# Side-chain changes in a minibinder against Kurthia thioredoxin

The target was thioredoxin from Kurthia.

Target sequence: MSILHITNPQQINEQVATNKMVVLNFWATWCGPCRMFAEVLEQLDDNNDDIQVLKVNVDEHPEISEKFDVMGIPHTRVILNNSMYEPLVGHIPLEQLEPMLRSEIDGQ

Starting binder sequence: DLEELFEYFNRRFQAFYERYEEMLRNGGDVDELLESLRRLWREMKERFRGYEDDEDARKQLRFFARRYKIRKRRLKRLRRRRRRGGRRRRR

Predicted starting complex, target first:
Amino acid sequence: MSILHITNPQQINEQVATNKMVVLNFWATWCGPCRMFAEVLEQLDDNNDDIQVLKVNVDEHPEISEKFDVMGIPHTRVILNNSMYEPLVGHIPLEQLEPMLRSEIDGQ
Amino acid sequence: DLEELFEYFNRRFQAFYERYEEMLRNGGDVDELLESLRRLWREMKERFRGYEDDEDARKQLRFFARRYKIRKRRLKRLRRRRRRGGRRRRR
Repeated sequence: MSILHITNPQQINEQVATNKMVVLNFWATWCGPCRMFAEVLEQLDDNNDDIQVLKVNVDEHPEISEKFDVMGIPHTRVILNNSMYEPLVGHIPLEQLEPMLRSEIDGQ
Repeated sequence: DLEELFEYFNRRFQAFYERYEEMLRNGGDVDELLESLRRLWREMKERFRGYEDDEDARKQLRFFARRYKIRKRRLKRLRRRRRRGGRRRRR
């Protein structure tokens, strides 16, 4: 799968409707931890055909980040089978993030 | 430096949001939260003095200013509701 850069909320709804798990990430170019987390998200996407990663640039789309009550970045929402999980805030190493997400998928 | 300032205020705003959410769920002092938010924003503006010509610093300030404004409005609205409800409870 390819990481999708979101420009409007409808794209999120479409991806949630067609993918088992969506990982929605809010980021900015001036955010150091966001740059580090981008590498984690690339590997997550490369390793998992059943996880769709979506990215929202908060400078380009402030209205989307406001809709999701994003206060700090990187900010990540996990949606599994139309159920949205509590936010994950900050950089999370792949070796922590990936097993956590696989556990949620496999427990469904 | 600017990266360290970002990390500090990113954590401070997130921590504020968690207190705000807790107050919505379980009650708490709206006036204290509003004052805390105002102090946080004043502190951020003060700490960012000298960065006025830095494009990334301006973007960071814009990002957090929007969050400040939204939460301030919501807290003021909640305070108005409590003043109506507080009058009933206190009587």

All structures were computed models of the complex, and all binding outcomes were predicted from them rather than measured.

## 1. Asn10→Gln

Changing Asn10→Gln in the binder's first helix gave a design that ranked lower than the starting incumbent. Both amides lay against target Gly72 and hydrogen-bonded to the Ile73 backbone, but binder Phe6 and Glu7 lost contact with target Pro33. Glutamine's extra methylene may have preserved the bond at the cost of displacing the helix.

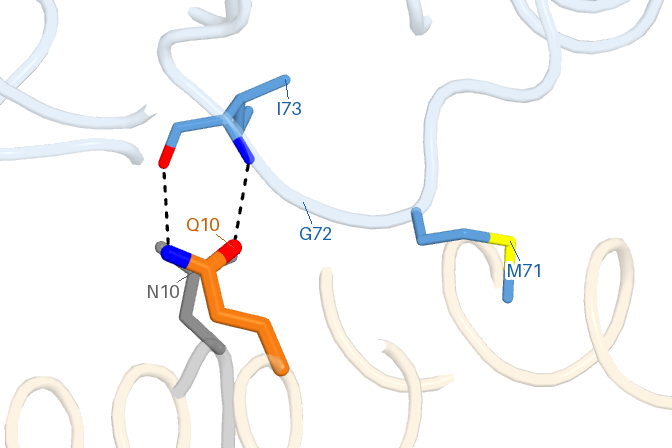
Binder Asn10→Gln beside target Met71, Gly72 and Ile73, with the old side chain gray, the new one orange and target residues blue. Throughout, dashed lines are the polar contacts of just the one model drawn; only those that persist from model to model count as bonds in the text.

## 2. Phe63→Val

Phe63→Val, in the binder's third helix, was strongly disfavored by the calculation. The phenyl ring had rested against target Trp30, Val58, Met71 and Ile73, a hydrophobic patch that valine was probably too small to span. The variant could not be placed reliably on the target, so its contacts remained unknown.

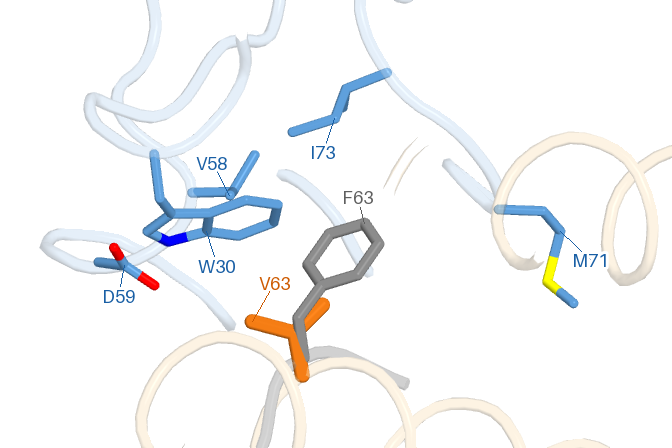
Binder Phe63→Val, superimposed on the incumbent's pose, with target Trp30, Val58, Met71 and Ile73.

## 3. Arg66→Glu

Predicted binding was greatly reduced by Arg66→Glu in the binder's third helix. Arginine had touched target Pro62 and formed a salt bridge with target Glu66, whereas glutamate kept no lasting contact. Replacing attraction with like-charge repulsion plausibly outweighed a new hydrogen bond from binder Gln60 to the target's Trp30 backbone.

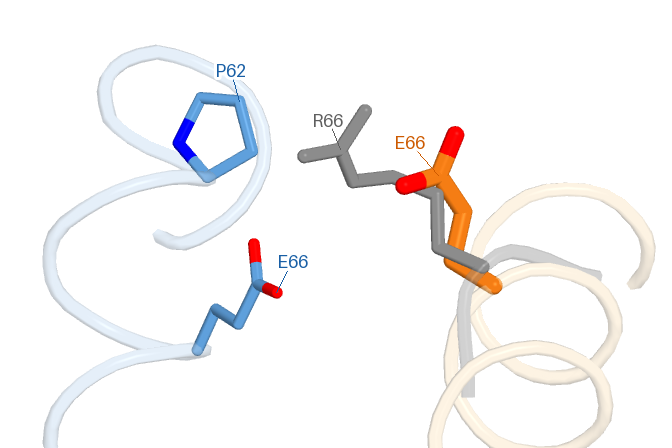
Binder Arg66→Glu near target Pro62 and Glu66.

## 4. Arg67→Asn

At the next binder position, Arg67→Asn left predicted binding essentially unchanged, and the incumbent stayed. Asparagine retained the hydrogen bond to the target's Val70 backbone and the contact with Met71. The bond to target Ser65 disappeared, as did contact between binder Phe63 and target Ile73, apparently at little net cost.

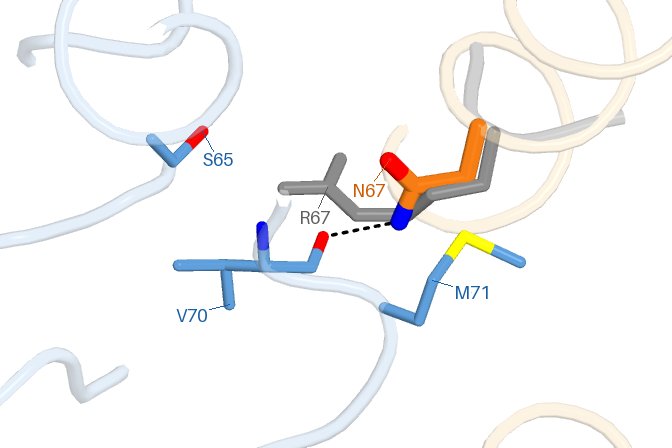
Binder Arg67→Asn with target Ser65, Val70 and Met71.

## 5. Glu3→Met, Asn10→Gln, Gln14→Ile and Ile70→Asn

A design combining Glu3→Met, Asn10→Gln, Gln14→Ile and Ile70→Asn came out behind in the prediction. Binder Met3 found no stable partner, Ile14 touched target Met71 instead of Val89, and binder Asn70 lost the contact with target Glu66. Binder Gln10 kept its hydrogen bond, but Phe6 separated from target Cys31 and Pro33. This resembled design 1, although the combination could not establish which change was responsible.

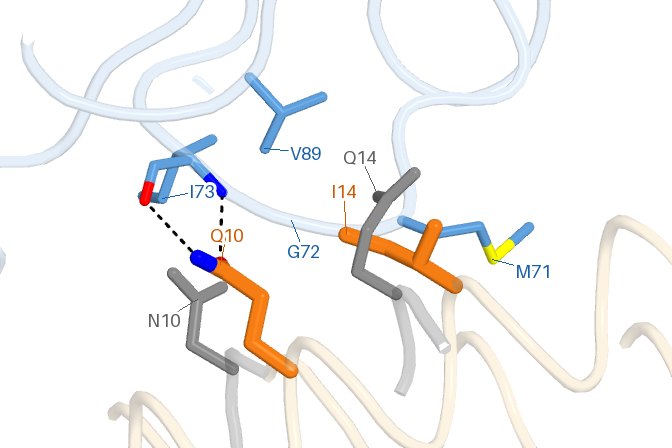
Binder Asn10→Gln and Gln14→Ile alongside target Met71, Gly72, Ile73 and Val89.

## 6. Ile70→Asp

With Ile70→Asp in its third helix, the binder ranked about level with the incumbent, which was retained. Isoleucine had leaned on target Glu66, while aspartate made no persistent contact. A hydrocarbon side chain beside that charged residue evidently contributed little.

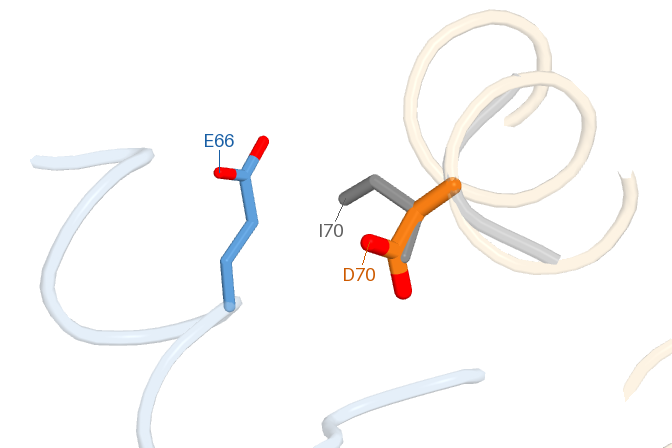
Binder Ile70→Asp beside target Glu66.

## 7. Gln14→Leu, Tyr17→Phe, Gln60→Met and Arg67→Asn

Together, Gln14→Leu, Tyr17→Phe, Gln60→Met and Arg67→Asn improved predicted binding, and all four passed into the new incumbent. Binder Leu14 reached target Met71 and Gly72 as well as Val89. Binder Phe17 kept target Met71 but lost Asp69, binder Met60 remained against target Trp30, and binder Asn67 behaved as in design 4.

Elsewhere, binder Glu3 gained a salt bridge with target Arg35, binder Lys59 met target Asp59, and binder Phe63 exchanged target Ile73 for Val70. Greater nonpolar coverage around target Met71 was a plausible explanation. Only Arg67→Asn had been tested alone, without clear effect, so no single change could be credited.

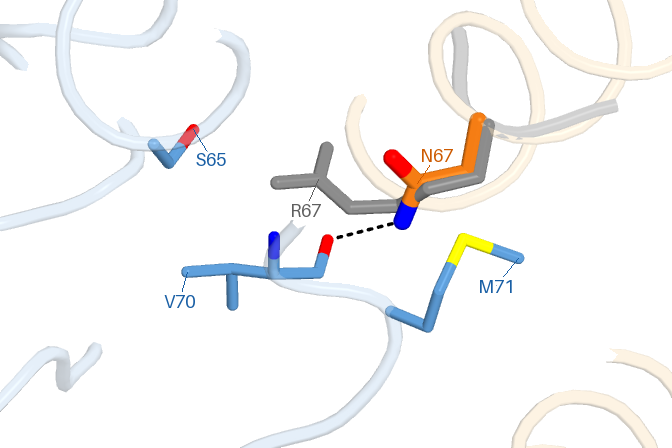
Binder Arg67→Asn in the combined design, with target Ser65, Val70 and Met71.

## 8. Arg71→Leu

Arg71→Leu, in the binder's third helix, was strongly favored by the calculation and was carried forward. Leucine stayed against target Met71 while giving up arginine's salt bridge with target Asp69. Binder Phe17 now touched that aspartate, and binder Asn67 gained a hydrogen bond to the target's Met71 backbone, although the bridge from binder Glu3 to target Arg35 was lost. A snug hydrophobic neighbor for the methionine seemed to be worth more than these charge pairs.

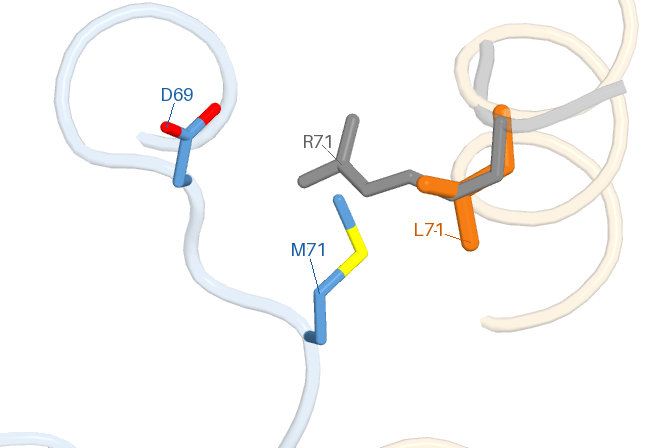
Binder Arg71→Leu next to target Asp69 and Met71.

## 9. Arg80→Glu

The charge reversal Arg80→Glu made no appreciable difference to predicted binding and was not kept. At this position, farther along the binder's third helix, neither side chain engaged the target consistently, which probably explained the tolerance.

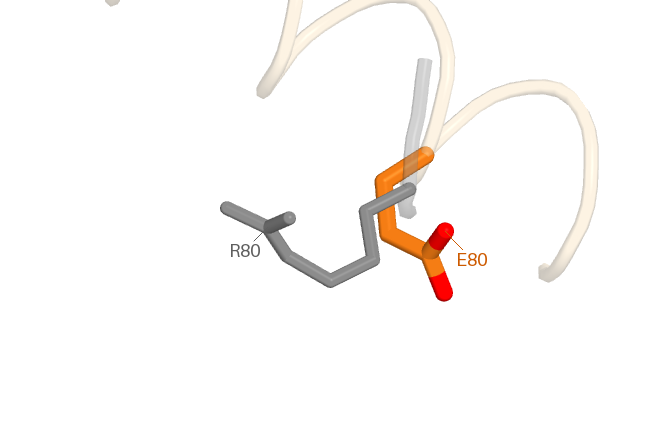
Binder Arg80→Glu, with no target residue near enough to be drawn.

## 10. Leu71→Val

Shortening a binder side chain through Leu71→Val was expected to reduce affinity. Valine still touched target Met71, and binder Glu7 and Phe63 regained target Pro33 and Ile73, respectively. The contacts alone therefore did not explain the decline; the shorter, β-branched residue perhaps fitted the methionine less closely.

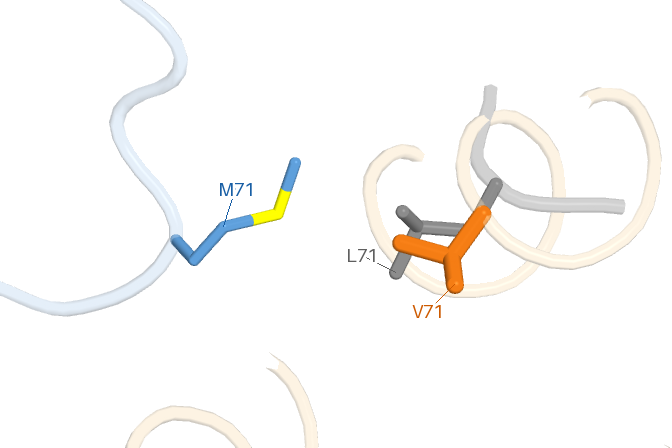
Binder Leu71→Val beside target Met71.

## 11. Leu24→Ala

Leu24→Ala, in the binder's first helix, came out roughly even with the incumbent in the prediction and was not adopted. Neither residue had a regular partner on the target, so the truncation appeared to remove nothing from the interface.

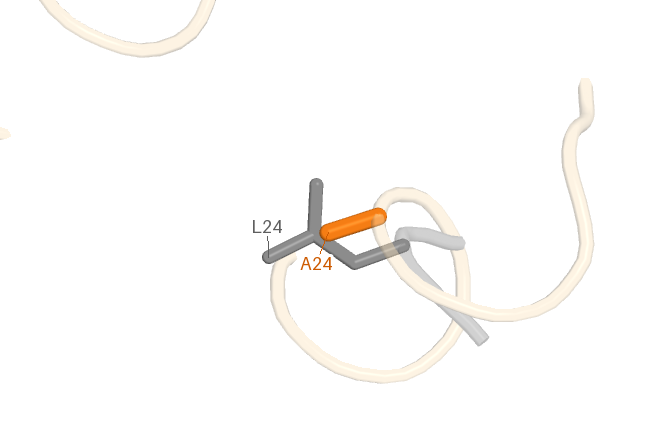
Binder Leu24→Ala, with no target residue within drawing distance.

## 12. Glu7→Met

The calculation neither clearly favored nor disfavored Glu7→Met in the binder's first helix, and the incumbent stood. Glutamate by then had no sustained target contact, whereas methionine reached target Pro33. This added nonpolar contact was possibly too peripheral to matter.

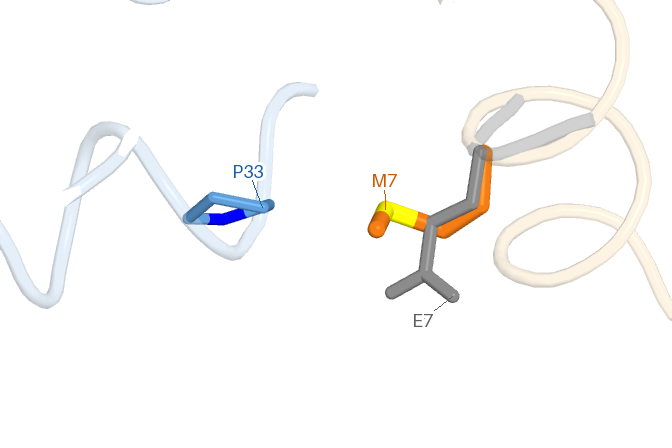
Binder Glu7→Met near target Pro33.

## 13. Asn10→Tyr, Phe63→His, Arg66→Lys and Arg73→Lys

The design bearing Asn10→Tyr, Phe63→His, Arg66→Lys and Arg73→Lys ranked far lower and yielded no dependable model of the complex. In the incumbent, binder Asn10 bonded to the target's Ile73 backbone and binder Phe63 covered the hydrophobic patch. Binder Arg66 touched target Pro62, while binder Arg73 now supplied the salt bridge to target Glu66. Tyrosine's bulk or histidine's polarity could have disrupted this arrangement, but their effects could not be separated from those of the lysines.

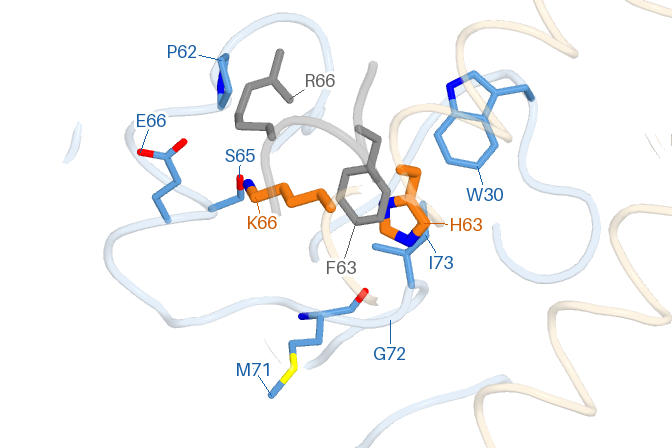
Binder Phe63→His and Arg66→Lys with target residues including Trp30, Pro62, Glu66 and Met71.

## 14. Phe6→Asn, Asn10→Asp, Leu14→Ala and Arg62→Trp

Introducing Phe6→Asn, Asn10→Asp, Leu14→Ala and Arg62→Trp sharply reduced predicted binding. Binder Asn6 only grazed target Trp30, Cys31, Pro33 and Ile73, where phenylalanine had nestled. Binder Ala14 merely brushed target Met71 and lost Gly72 and Val89. Binder Asp10 preserved the backbone hydrogen bond, and Trp62, like the arginine before it, made no stable contact. Lost hydrophobic packing along the first helix was the likeliest cause, though no change was isolated.

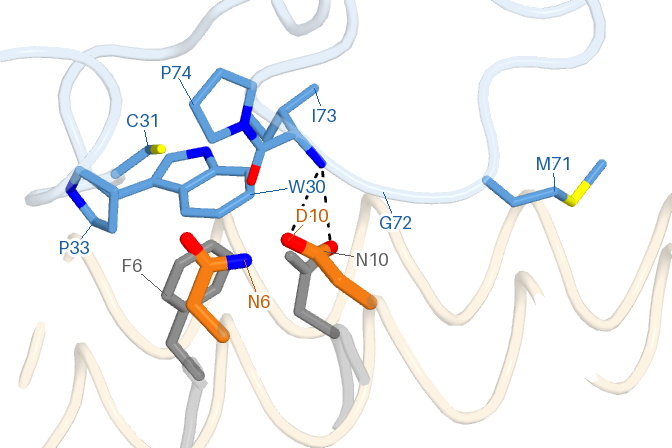
Binder Phe6→Asn and Asn10→Asp with target Trp30, Cys31, Pro33, Gly72 and Ile73.

## 15. Leu14→Gln, Lys59→Ala, Leu71→Gln and Arg74→Lys

The combination of Leu14→Gln, Lys59→Ala, Leu71→Gln and Arg74→Lys was disfavored by the calculation. Binder Gln14 retained only target Val89, and binder Ala59 kept target Trp30 but lost Asp59. Binder Gln71 still met target Met71, while binder Lys74 preserved the salt bridge to target Asp69. Replacing both leucines with polar residues may have weakened packing around the methionine, although the other changes could have contributed.

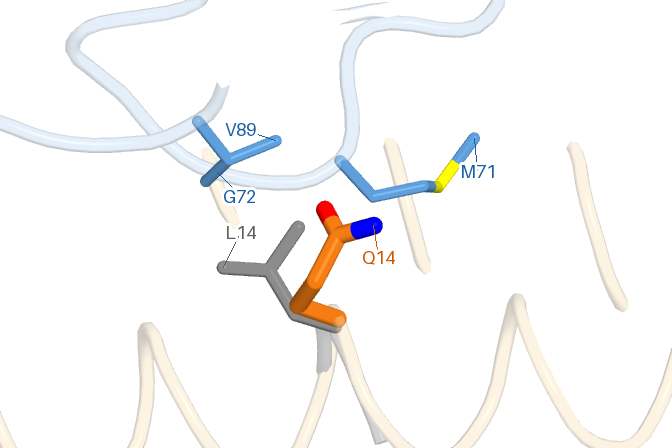
Binder Leu14→Gln alongside target Met71, Gly72 and Val89.

## 16. Phe6→Leu, Leu14→Ser, Met60→Ile and Leu71→Asn

With Phe6→Leu, Leu14→Ser, Met60→Ile and Leu71→Asn, the design came out far behind in the prediction. Binder Leu6 held target Trp30 and Cys31 but lost Pro33 and Ile73, and binder Ser14 scarcely reached target Met71 and Val89. Binder Ile60 and Asn71 remained against target Trp30 and Met71, respectively, while binder Lys59 lost target Asp59. Collectively, the smaller or more polar side chains probably covered too little hydrophobic surface.

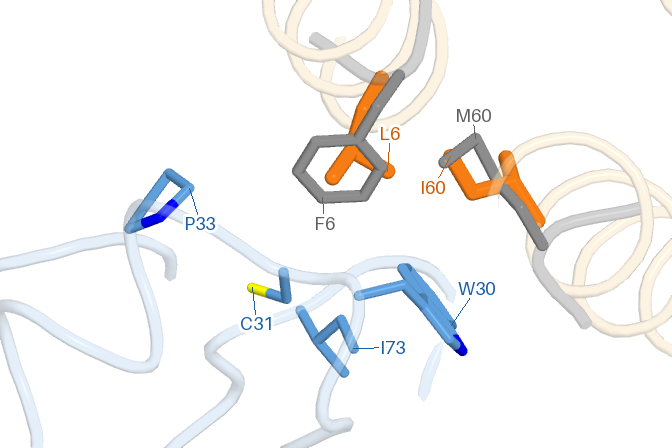
Binder Phe6→Leu and Met60→Ile with target Trp30, Cys31, Pro33 and Ile73.

## The final design and the target's preferences

Design 8 was the best overall and ranked far higher than the start, with a confidently predicted interface. It carried Gln14→Leu, Tyr17→Phe, Gln60→Met, Arg67→Asn and Arg71→Leu.

Final binder sequence: DLEELFEYFNRRFLAFFERYEEMLRNGGDVDELLESLRRLWREMKERFRGYEDDEDARKMLRFFARNYKILKRRLKRLRRRRRRGGRRRRR

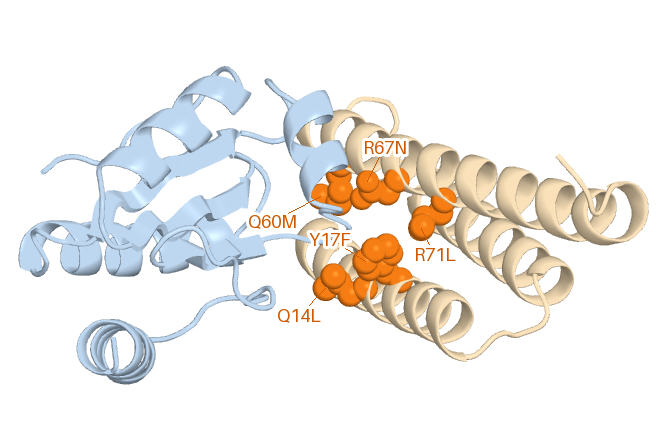
The final complex, with the target pale blue, the binder pale orange and the side chains changed from the start as orange spheres.

The predictions favored substantial nonpolar side chains, presented by the binder's first and third helices to the target loops containing Trp30 and Met71. Single changes supported an aromatic ring at binder position 63 and leucine at 71. Evidence for binder Phe6, Leu14, Phe17 and Met60 came only from combinations.

Among polar binder residues, asparagine was preferred to glutamine at position 10 and sufficed at 67, in both cases bonding to the target backbone. Basic residues at binder positions 66, 73 and 74 lay along the acidic edge formed by target Glu66 and Asp69.

The calculations argued against glutamate at binder position 66, valine at 63 or 71, and arginine at 71 despite its salt bridge. Less directly, they disfavored smaller or polar residues at 6 and 14. Binder positions 7, 24, 70 and 80 tolerated the single changes tried, without predicted benefit.